User: How can a small protein grip a surface where hydrophobic side chains lie among charged groups and exposed backbone? The target is UniProt B1L550, and the design is a 94-residue minibinder.

Target: MRLPEELLERARDIHSEAPSHRIKLDRVGSFGLKVPVEFKGFLLLAEADVWVSLPEGRRGVDLSRQVEAIYELSNPPKDPFSLCREAAISLLEKLNYADSSGVSIRFDAPLQDGESLKYYGVEISSIASDEIINKIRVEILGMTACPCTAELIRAYKSSEIAATHTQRSLGILEVSTKAEHPDPDKLASIIERAMSSPLRTYTKRPDEGGLVIRSLSNARLAEDVVREMIHLFLEEFGHLPEDTHILAAVRSMESVHMHDIYAERSFSLDEIRKEISSH

Starting binder: GEIRVTVEIEKDGKRIRFEYRFTSPEELEKALKEIERIIRRKGADRVRITVEASSEEEAERLADELRELAERLGYDEIEVTREGNRFTVEAERE

Here is the predicted structure of the unmutated complex.
């Protein structure tokens, strides 16, 4: 049933009224939207959140206009990064009473793995006000090999045994910048290269043996994985604005422990350059 | 070199500024298409695009491209200023 449009002339516009308590709100939005995106030729179903700020003098947000803003831009499906930035700007225009808007988009990104695919997690956001701040978080699993156990076994009397424990480790890079979102494949590559070896969707025994040998030859502490991520990040993305913020982290699911190990460093490009140049 | 693009768009007294930074020219074409879509949708009264190119020769070429972009978008007052590797395109209408 559709109500007559003429009723709009008689009804109060509740949203445009002043609230009884004049308190601004930071985020008022529609969360968990399903949006189609196109990424590297793949059509993916992503999850999106959209929001705006609400000034203390306005009672409510036109929530249908929020949903309209992102869906108009998602048909036909397009690059999720452009969608994210463009939707944040569109929200600010459509909801002109807001001081800021935000969009986040989450999806699993395909990555070529030999003759197969593997996937890594991506979450992006864009916050628009008088400027735009873009954030991307990439998470990908890799293999780490413990150097402490490897050294102990090497020192053992029958030093012909090359062994250590290996485990899956989750690598994380998160970047917040005034420039456009960094390429997620490059971030994923940085994480994988910092690990002892990448994970594969499947291997045949000769390839699996080579993977294990590589990981033993490249054994790394979780702390050094994080340091290597930072080093590789600076090589690839040192051109970003100096106030760009980065979080680099590893959560290692240690195969010999009942618990995980975690290492993390957050920094701005300006901060880390000063730190490195002081040595 | 590095290419830096800063865009400032104004509509009805409200201003938004955003930027791009890349080290390769292929990224520029994607960025210009995104900028065009944003400006066309917003219908901006004024646009300022500042580019720091990797060379003076590239700056001259890009300045011509951005002037043409502003003309395609329907701006009738377009001013281009250039200082070495850097140029600014300012466009307005009405």
């Amino acid at each position: 049933m559709r109500l007559p449009e003429e009723l709009l002339e008689r009804a109060r516009d509740i949203h445009s009224e002043a609230p009884s308590h004049r308190i601004k709100l930071d985020r008022v939005g529609s969360f968990g939207l399903k949006v189609p995106v196109e990424f590297k030729g793949f059509l993916l179903l992503a999850e999106a959140d959209v929001w705006v700020s609400l000034p203390e003098g306005r009672r409510g947000v036109d929530l249908s206009r929020q949903v309209e803003a992102i869906y108009e831009l998602s048909n036909p499906p397009k690059d999720p990064f452009s969608l994210c930035r463009e939707a944040a700007i569109s929200l600010l225009e459509k909801l002109n009473y807001a001081d800021s808007s935000g969009v986040s988009i989450r999806f699993d990104a395909p990555l070529q793995d030999g003759e197969s695919l593997k996937y890594y997690g991506v979450e992006i956001s864009s916050i628009a006000s008088d400027e735009i701040i873009n954030k991307i978080r990439v998470e990908i699993l890799g293999m780490t090999a413990c150097p402490c156990t490897a050294e102990l076994i090497r020192a053992y009397k029958s030093s012909e045994i090359a062994a250590t424990h290996t485990q899956r480790s989750l690598g994380i890079l998160e970047v917040s910048t005034k420039a456009e979102h960094p390429d997620p494949d490059k971030l994923a590559s940085i994480i994988e290269r910092a690990m002892s070896s990448p994970l594969r969707t499947y291997t045949k025994r000769p390839d699996e043996g080579g993977l294990v040998i590589r990981s033993l030859s490249n054994a790394r502490l979780a702390e050094d994985v994080v340091r290597e991520m930072i080093h590789l990040f600076l090589e690839e993305f040192g051109h970003l604005p100096e106030d760009t913020h980065i979080l680099a982290a590893v959560r290692s699911m240690e195969s010999v422990h009942m618990h995980d190990i975690y290492a993390e460093r957050s920094f701005s490009l300006d901060e880390i350059r000063k730190e490195i140049s002081s040595h | 070199g590095e290419i830096r693009v800063t865009v400032e768009i104004e509509k009805d007294g409200k201003r938004i500024r955003f930027e791009y930074r890349f080290t390769s020219p292929e990224e520029l074409e994607k960025a210009l298409k995104e900028i065009e879509r944003i400006i066309r949708r917003k219908g901006a009264d004024r646009v300022r695009i500042t580019v720091e190119a990797s060379s003076e020769e590239e700056a001259e070429r890009l300045a011509d491209e951005l002037r043409e972009l502003a003309e395609r978008l329907g701006y009738d007052e377009i001013e281009v200023t250039r200082e070495g590797n850097r140029f600014t395109v300012e466009a307005e209408r009405e």

Model: It has to cover nonpolar surface while finding partners for the polar groups it takes out of water. The starting design approaches with its second strand and first helix. All structures here are modelled, so every binding effect is a prediction, not a measurement.

User: What does p.Arg21Leu do on the binder's second strand?

Model: Predicted binding is reduced. Arginine lies against the target's Ala179, His239 and Pro241 and hydrogen-bonds to the His239 backbone. Leucine keeps the backbone bond to target Glu180 but loses His239, which may explain the setback.

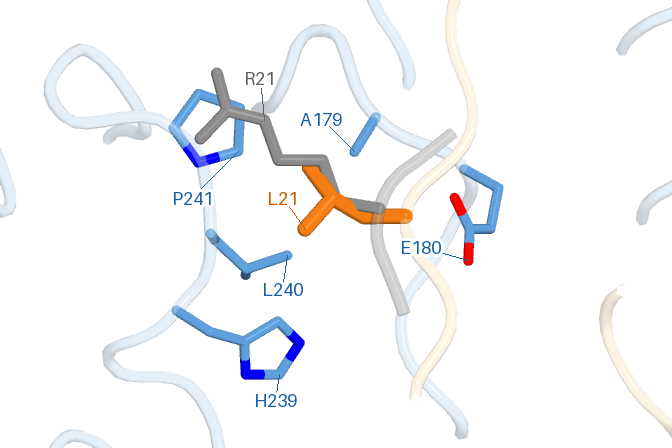
Binder p.Arg21Leu, old side chain gray and new orange, with target residues including His239 and Pro241 in blue. Throughout, dashed lines are the polar contacts of just the one model drawn; the text counts only contacts that most of the models share.

User: And p.Arg21Thr + p.Lys42Ala, which also alters the first helix?

Model: It comes out behind the starting design in the prediction. Threonine still touches target His239, but without the hydrogen bond to it or the packing on Ala179 and Pro241. Alanine hardly reaches target Glu93, where lysine rested. Either shortening could be responsible.

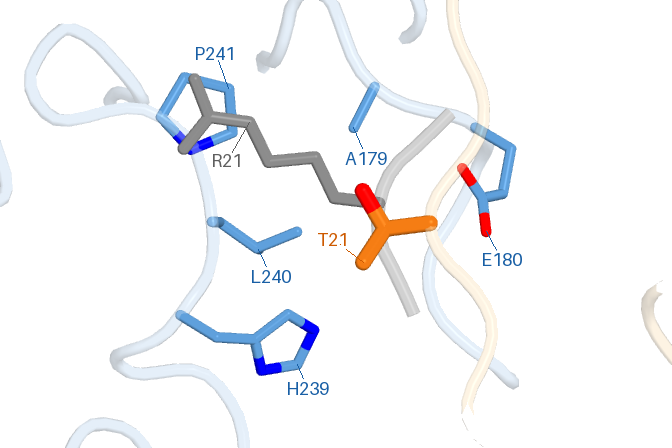
Binder p.Arg21Thr near target Ala179, His239 and Pro241.

User: What about p.Glu19Ile + p.Arg21Thr, both on the strand?

Model: This pair also reduces predicted binding. Ile19 retains target Lys178 but loses Ala179 and the backbone pairing with Glu180, while Thr21 keeps only its backbone bond to that glutamate. The strand probably sits less snugly.

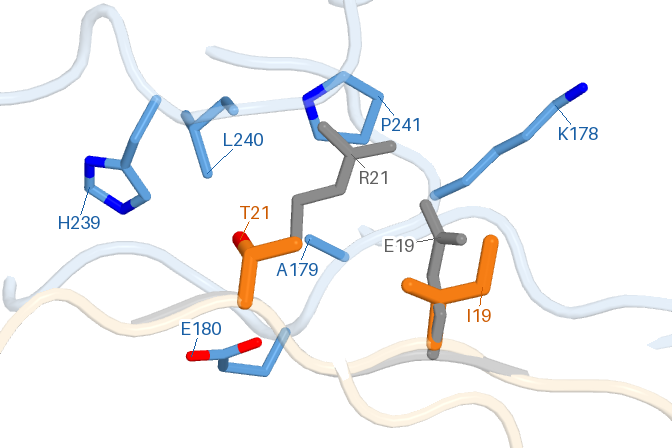
Binder p.Glu19Ile + p.Arg21Thr beside target Lys178, Glu180 and His239.

User: How does p.Lys42Phe fare on the helix?

Model: It comes out far ahead in the prediction and becomes the working design. Lysine packed only against target Glu93, whereas phenylalanine also reaches Ile89. The ring plausibly covers a nonpolar patch that a flexible, charged chain suits poorly. Nearby, binder Lys11 gains a salt bridge to target Glu93, and binder Ile16 meets target Leu92.

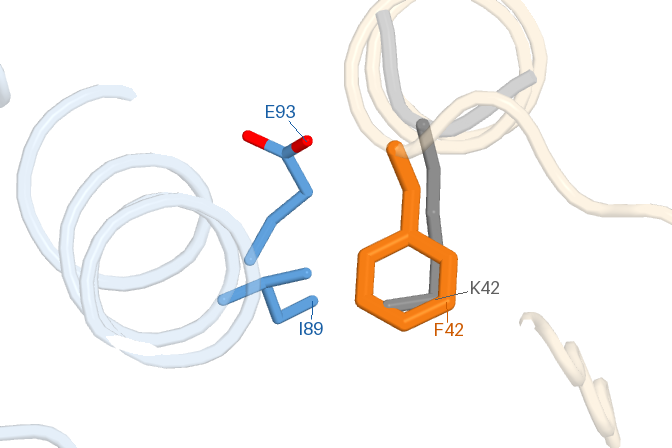
Binder p.Lys42Phe with target Ile89 and Glu93.

User: From there, what happens with p.Arg21Thr + p.Phe42Leu?

Model: Predicted binding is greatly reduced. Thr21 keeps contact with target His239 but loses Leu240, Pro241 and the hydrogen bonds. Leu42 touches the same residues as phenylalanine, although binder Lys11 loses its salt bridge. Leucine may fill the patch less fully, but this trial cannot separate the mutations.

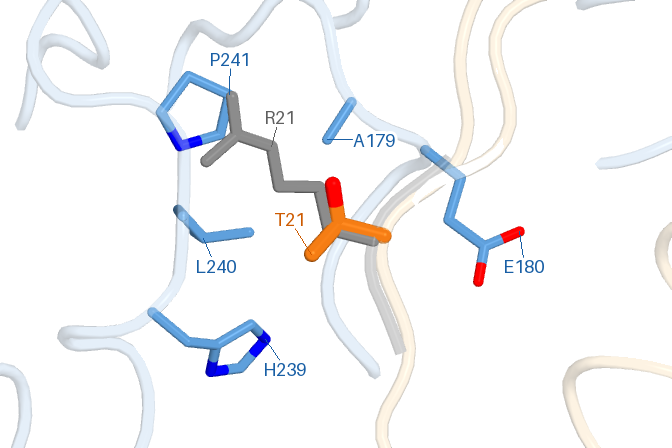
Binder p.Arg21Thr alongside target His239, Leu240 and Pro241.

User: What of p.Arg17Lys + p.Arg21Thr + p.Phe42Lys?

Model: The variant falls far behind in the prediction. Its placement on the target is too uncertain to read new contacts. Previously, strand residue Arg17 paired through its backbone with target Asp130 and Ile132. Undoing the helpful phenylalanine is a likely contributor, though the strand mutations may matter too.

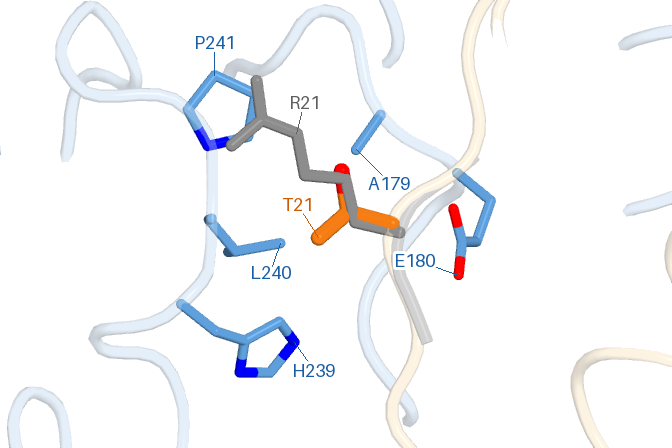
Binder p.Arg21Thr with target Glu180, His239 and their neighbours.

User: And p.Glu19Phe + p.Arg41Met + p.Phe42Lys?

Model: Again predicted binding is sharply reduced, with no reliable bound arrangement. The ring at 42 is gone, and methionine cannot reproduce the salt bridge from helix residue Arg41 to target Glu72. How Phe19 would sit against target Lys178 is unknown.

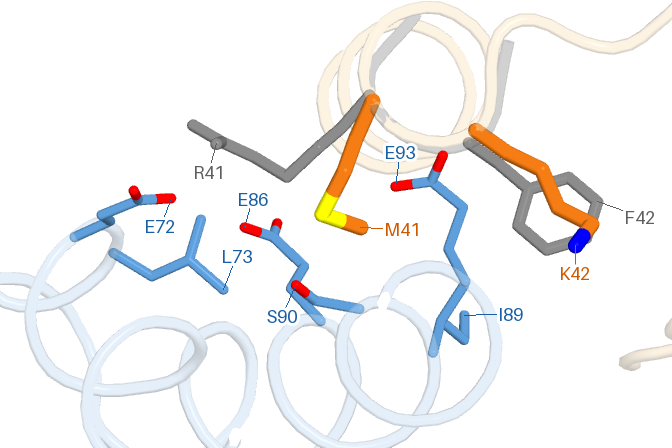
Binder p.Arg41Met + p.Phe42Lys near target Glu72, Leu73, Ile89 and Glu93.

User: What does p.Lys14Arg do on the second strand?

Model: It slightly improves predicted binding and is kept. Lysine hydrogen-bonded to the backbone of target Leu92, Asn96 and Ala98. Arginine keeps the latter two bonds and lies against Leu92. Its broad guanidinium group may be better at combining hydrogen bonding with packing.

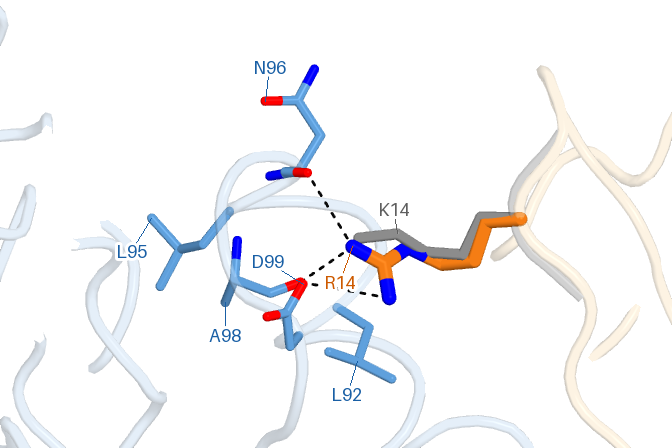
Binder p.Lys14Arg beside target Leu92, Asn96 and Ala98.

User: Further along that strand, how does p.Glu19Leu + p.Arg21Val + p.Phe22Val do?

Model: It edges ahead in the prediction, and all three join the working design. Leu19 still rests on target Lys178 and Ala179 but loses backbone pairing with Glu180. Val21 keeps target Ala179, His239 and the Glu180 bond while giving up Leu240, Pro241 and the His239 hydrogen bond. Binder Arg4 now bonds to that histidine's backbone, perhaps compensating. Position 22 only grazes target Glu180 before and after. No single mutation can take the credit.

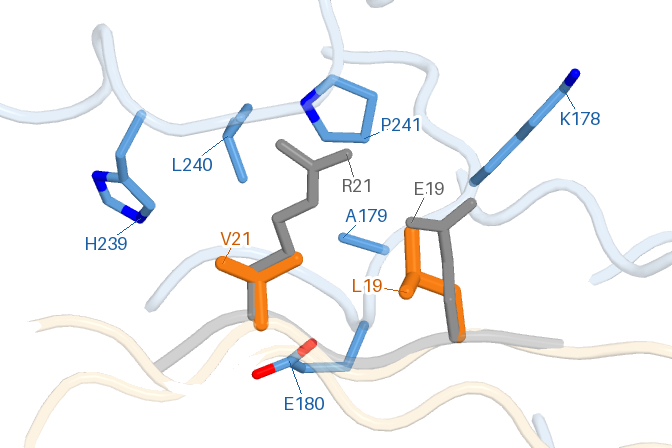
Binder p.Glu19Leu + p.Arg21Val with target Lys178, Ala179 and His239.

User: What about p.Ala31Tyr on the helix?

Model: Predicted binding is essentially unchanged, so alanine stays. Tyrosine reaches target Glu180, where alanine had no lasting contact, but binder Leu19, Tyr20 and Val21 each lose some packing on that target loop. Gain and losses may cancel.

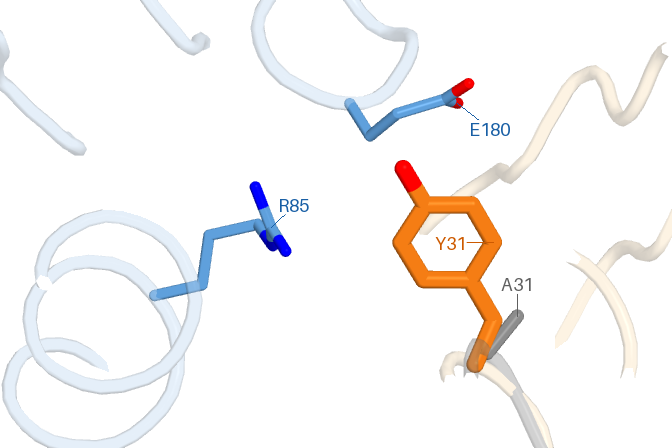
Binder p.Ala31Tyr near target Arg85 and Glu180.

User: And p.Val21Asn?

Model: It comes out about level in the prediction and is not kept. Asparagine trades valine's packing on target His239 for a hydrogen bond to its backbone, while binder Arg4 loses its own bond there. This looks like one donor replacing another.

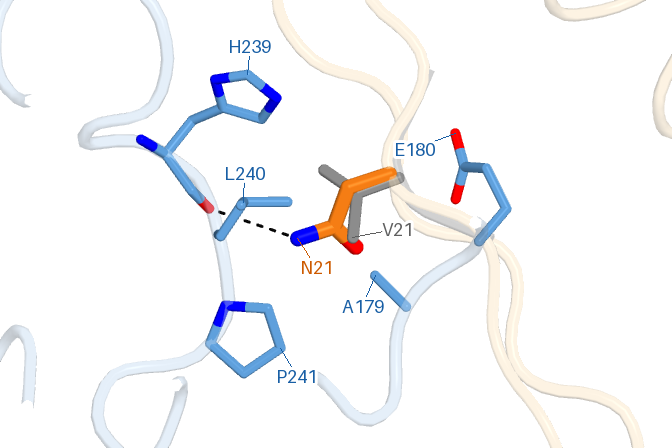
Binder p.Val21Asn beside target Ala179, Glu180 and His239.

User: What happens with p.Arg41Leu + p.Phe42Trp?

Model: The pair leaves predicted binding about unchanged, and the working design stands. Leu41 forfeits the salt bridge to target Glu72, keeps Leu73 and adds Glu86. Trp42 adds target Leu92, but binder Arg14 and Ile16 stop packing on it, suggesting that coverage is mostly redistributed.

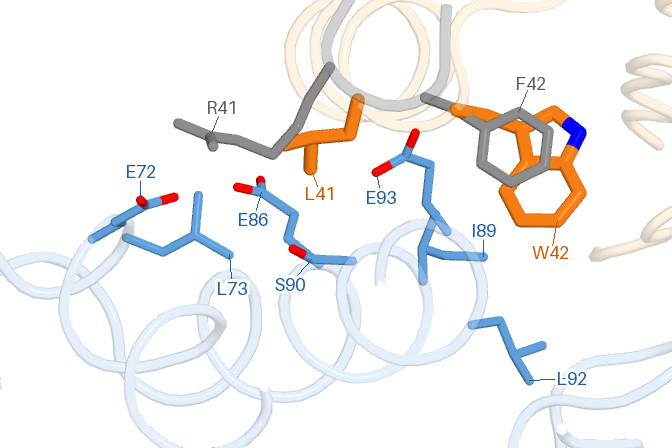
Binder p.Arg41Leu + p.Phe42Trp with target Glu72, Leu73, Ile89 and Leu92.

User: How does p.Glu27Lys + p.Ala31Tyr fare on the helix?

Model: Predicted binding is slightly improved, and both are carried forward. Neither old residue held a steady target contact. Lys27 forms a salt bridge with target Asp183, despite the like charge of nearby Lys186. Tyr31 meets target Glu180, and binder Lys30 gains contact with target Asp79. Since tyrosine alone was neutral, the charge reversal probably helps, though it may depend on the tyrosine.

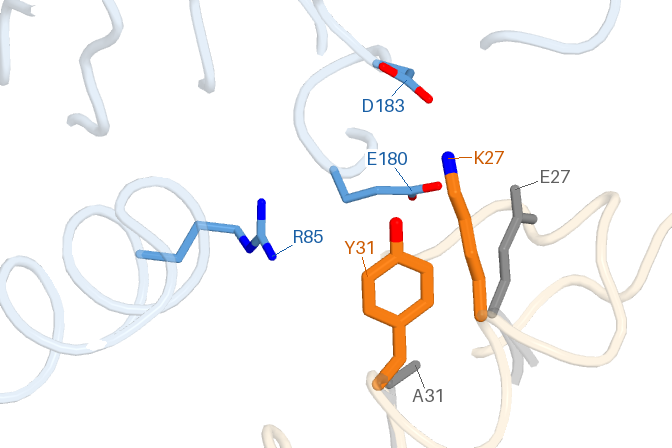
Binder p.Glu27Lys + p.Ala31Tyr near target Arg85, Glu180 and Asp183.

User: And p.Val22Ile + p.Phe42Trp?

Model: That comes out slightly behind in the prediction. Ile22 just brushes target Glu180, where valine had no stable contact. Trp42 again reaches target Leu92, while binder Arg14 and Ile16 lose their packing on it, and Ile16 also leaves target Ile132. The larger ring may crowd its neighbours, outweighing new contacts with target Glu131, but its effect is not isolated.

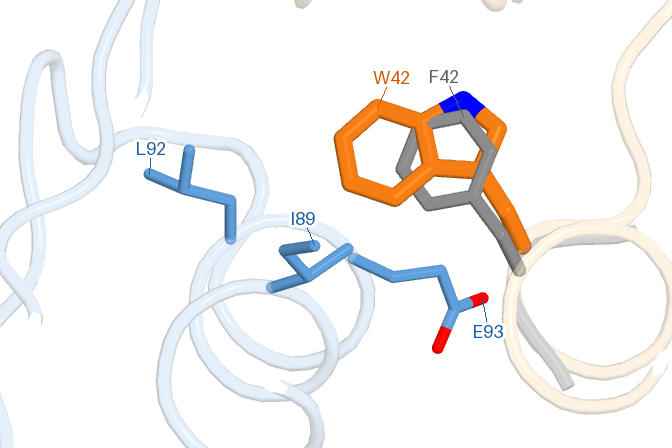
Binder p.Phe42Trp with target Ile89, Leu92 and Glu93.

User: Which design is best overall?

Model: The one carrying p.Lys14Arg + p.Glu19Leu + p.Arg21Val + p.Phe22Val + p.Glu27Lys + p.Ala31Tyr + p.Lys42Phe. It is far ahead of the start in the prediction, with a confidently modelled interface.

Final binder: GEIRVTVEIEKDGRRIRFLYVVTSPEKLEKYLKEIERIIRRFGADRVRITVEASSEEEAERLADELRELAERLGYDEIEVTREGNRFTVEAERE

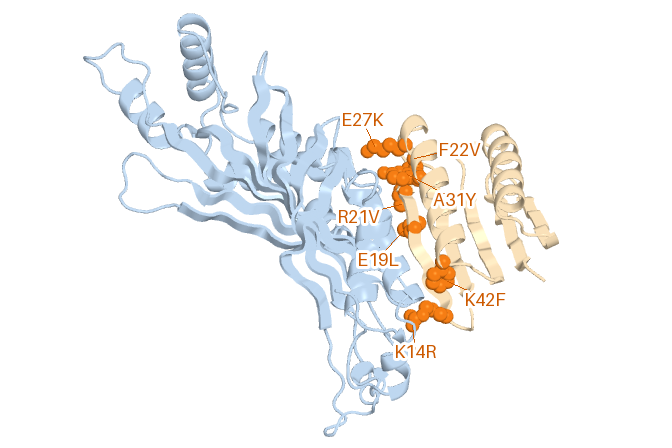
The final complex, with the target pale blue, the binder pale orange and mutated side chains as orange spheres.

User: So what does this target want from a binder?

Model: Most clearly, the predictions favor phenylalanine at binder position 42, against target Ile89 and Glu93. Binder Ile16, Phe18 and Ile38 extend that hydrophobic cover across target Ile89, Leu92 and Ile132. Salt bridges surround it, including binder Glu34 to target Arg85 and binder Arg37 to target Glu86, both untested by mutation. The bridge from binder Arg41 appears dispensable, at least alongside Trp42.

Smaller predicted gains favor arginine at binder 14, facing exposed backbone, and lysine at 27, near target Asp183, together with tyrosine at 31. Binder positions 19 to 21 should hug the target loop around Glu180. At 21, arginine, valine or asparagine can serve, depending on the surrounding sequence.

The predictions argue against lysine at 42 and show no advantage for the variants with tryptophan there. They also disfavor leucine at 21 in the starting design and every combination containing Thr21, although threonine is never tried alone. Added contacts seem to bring little when they displace existing ones.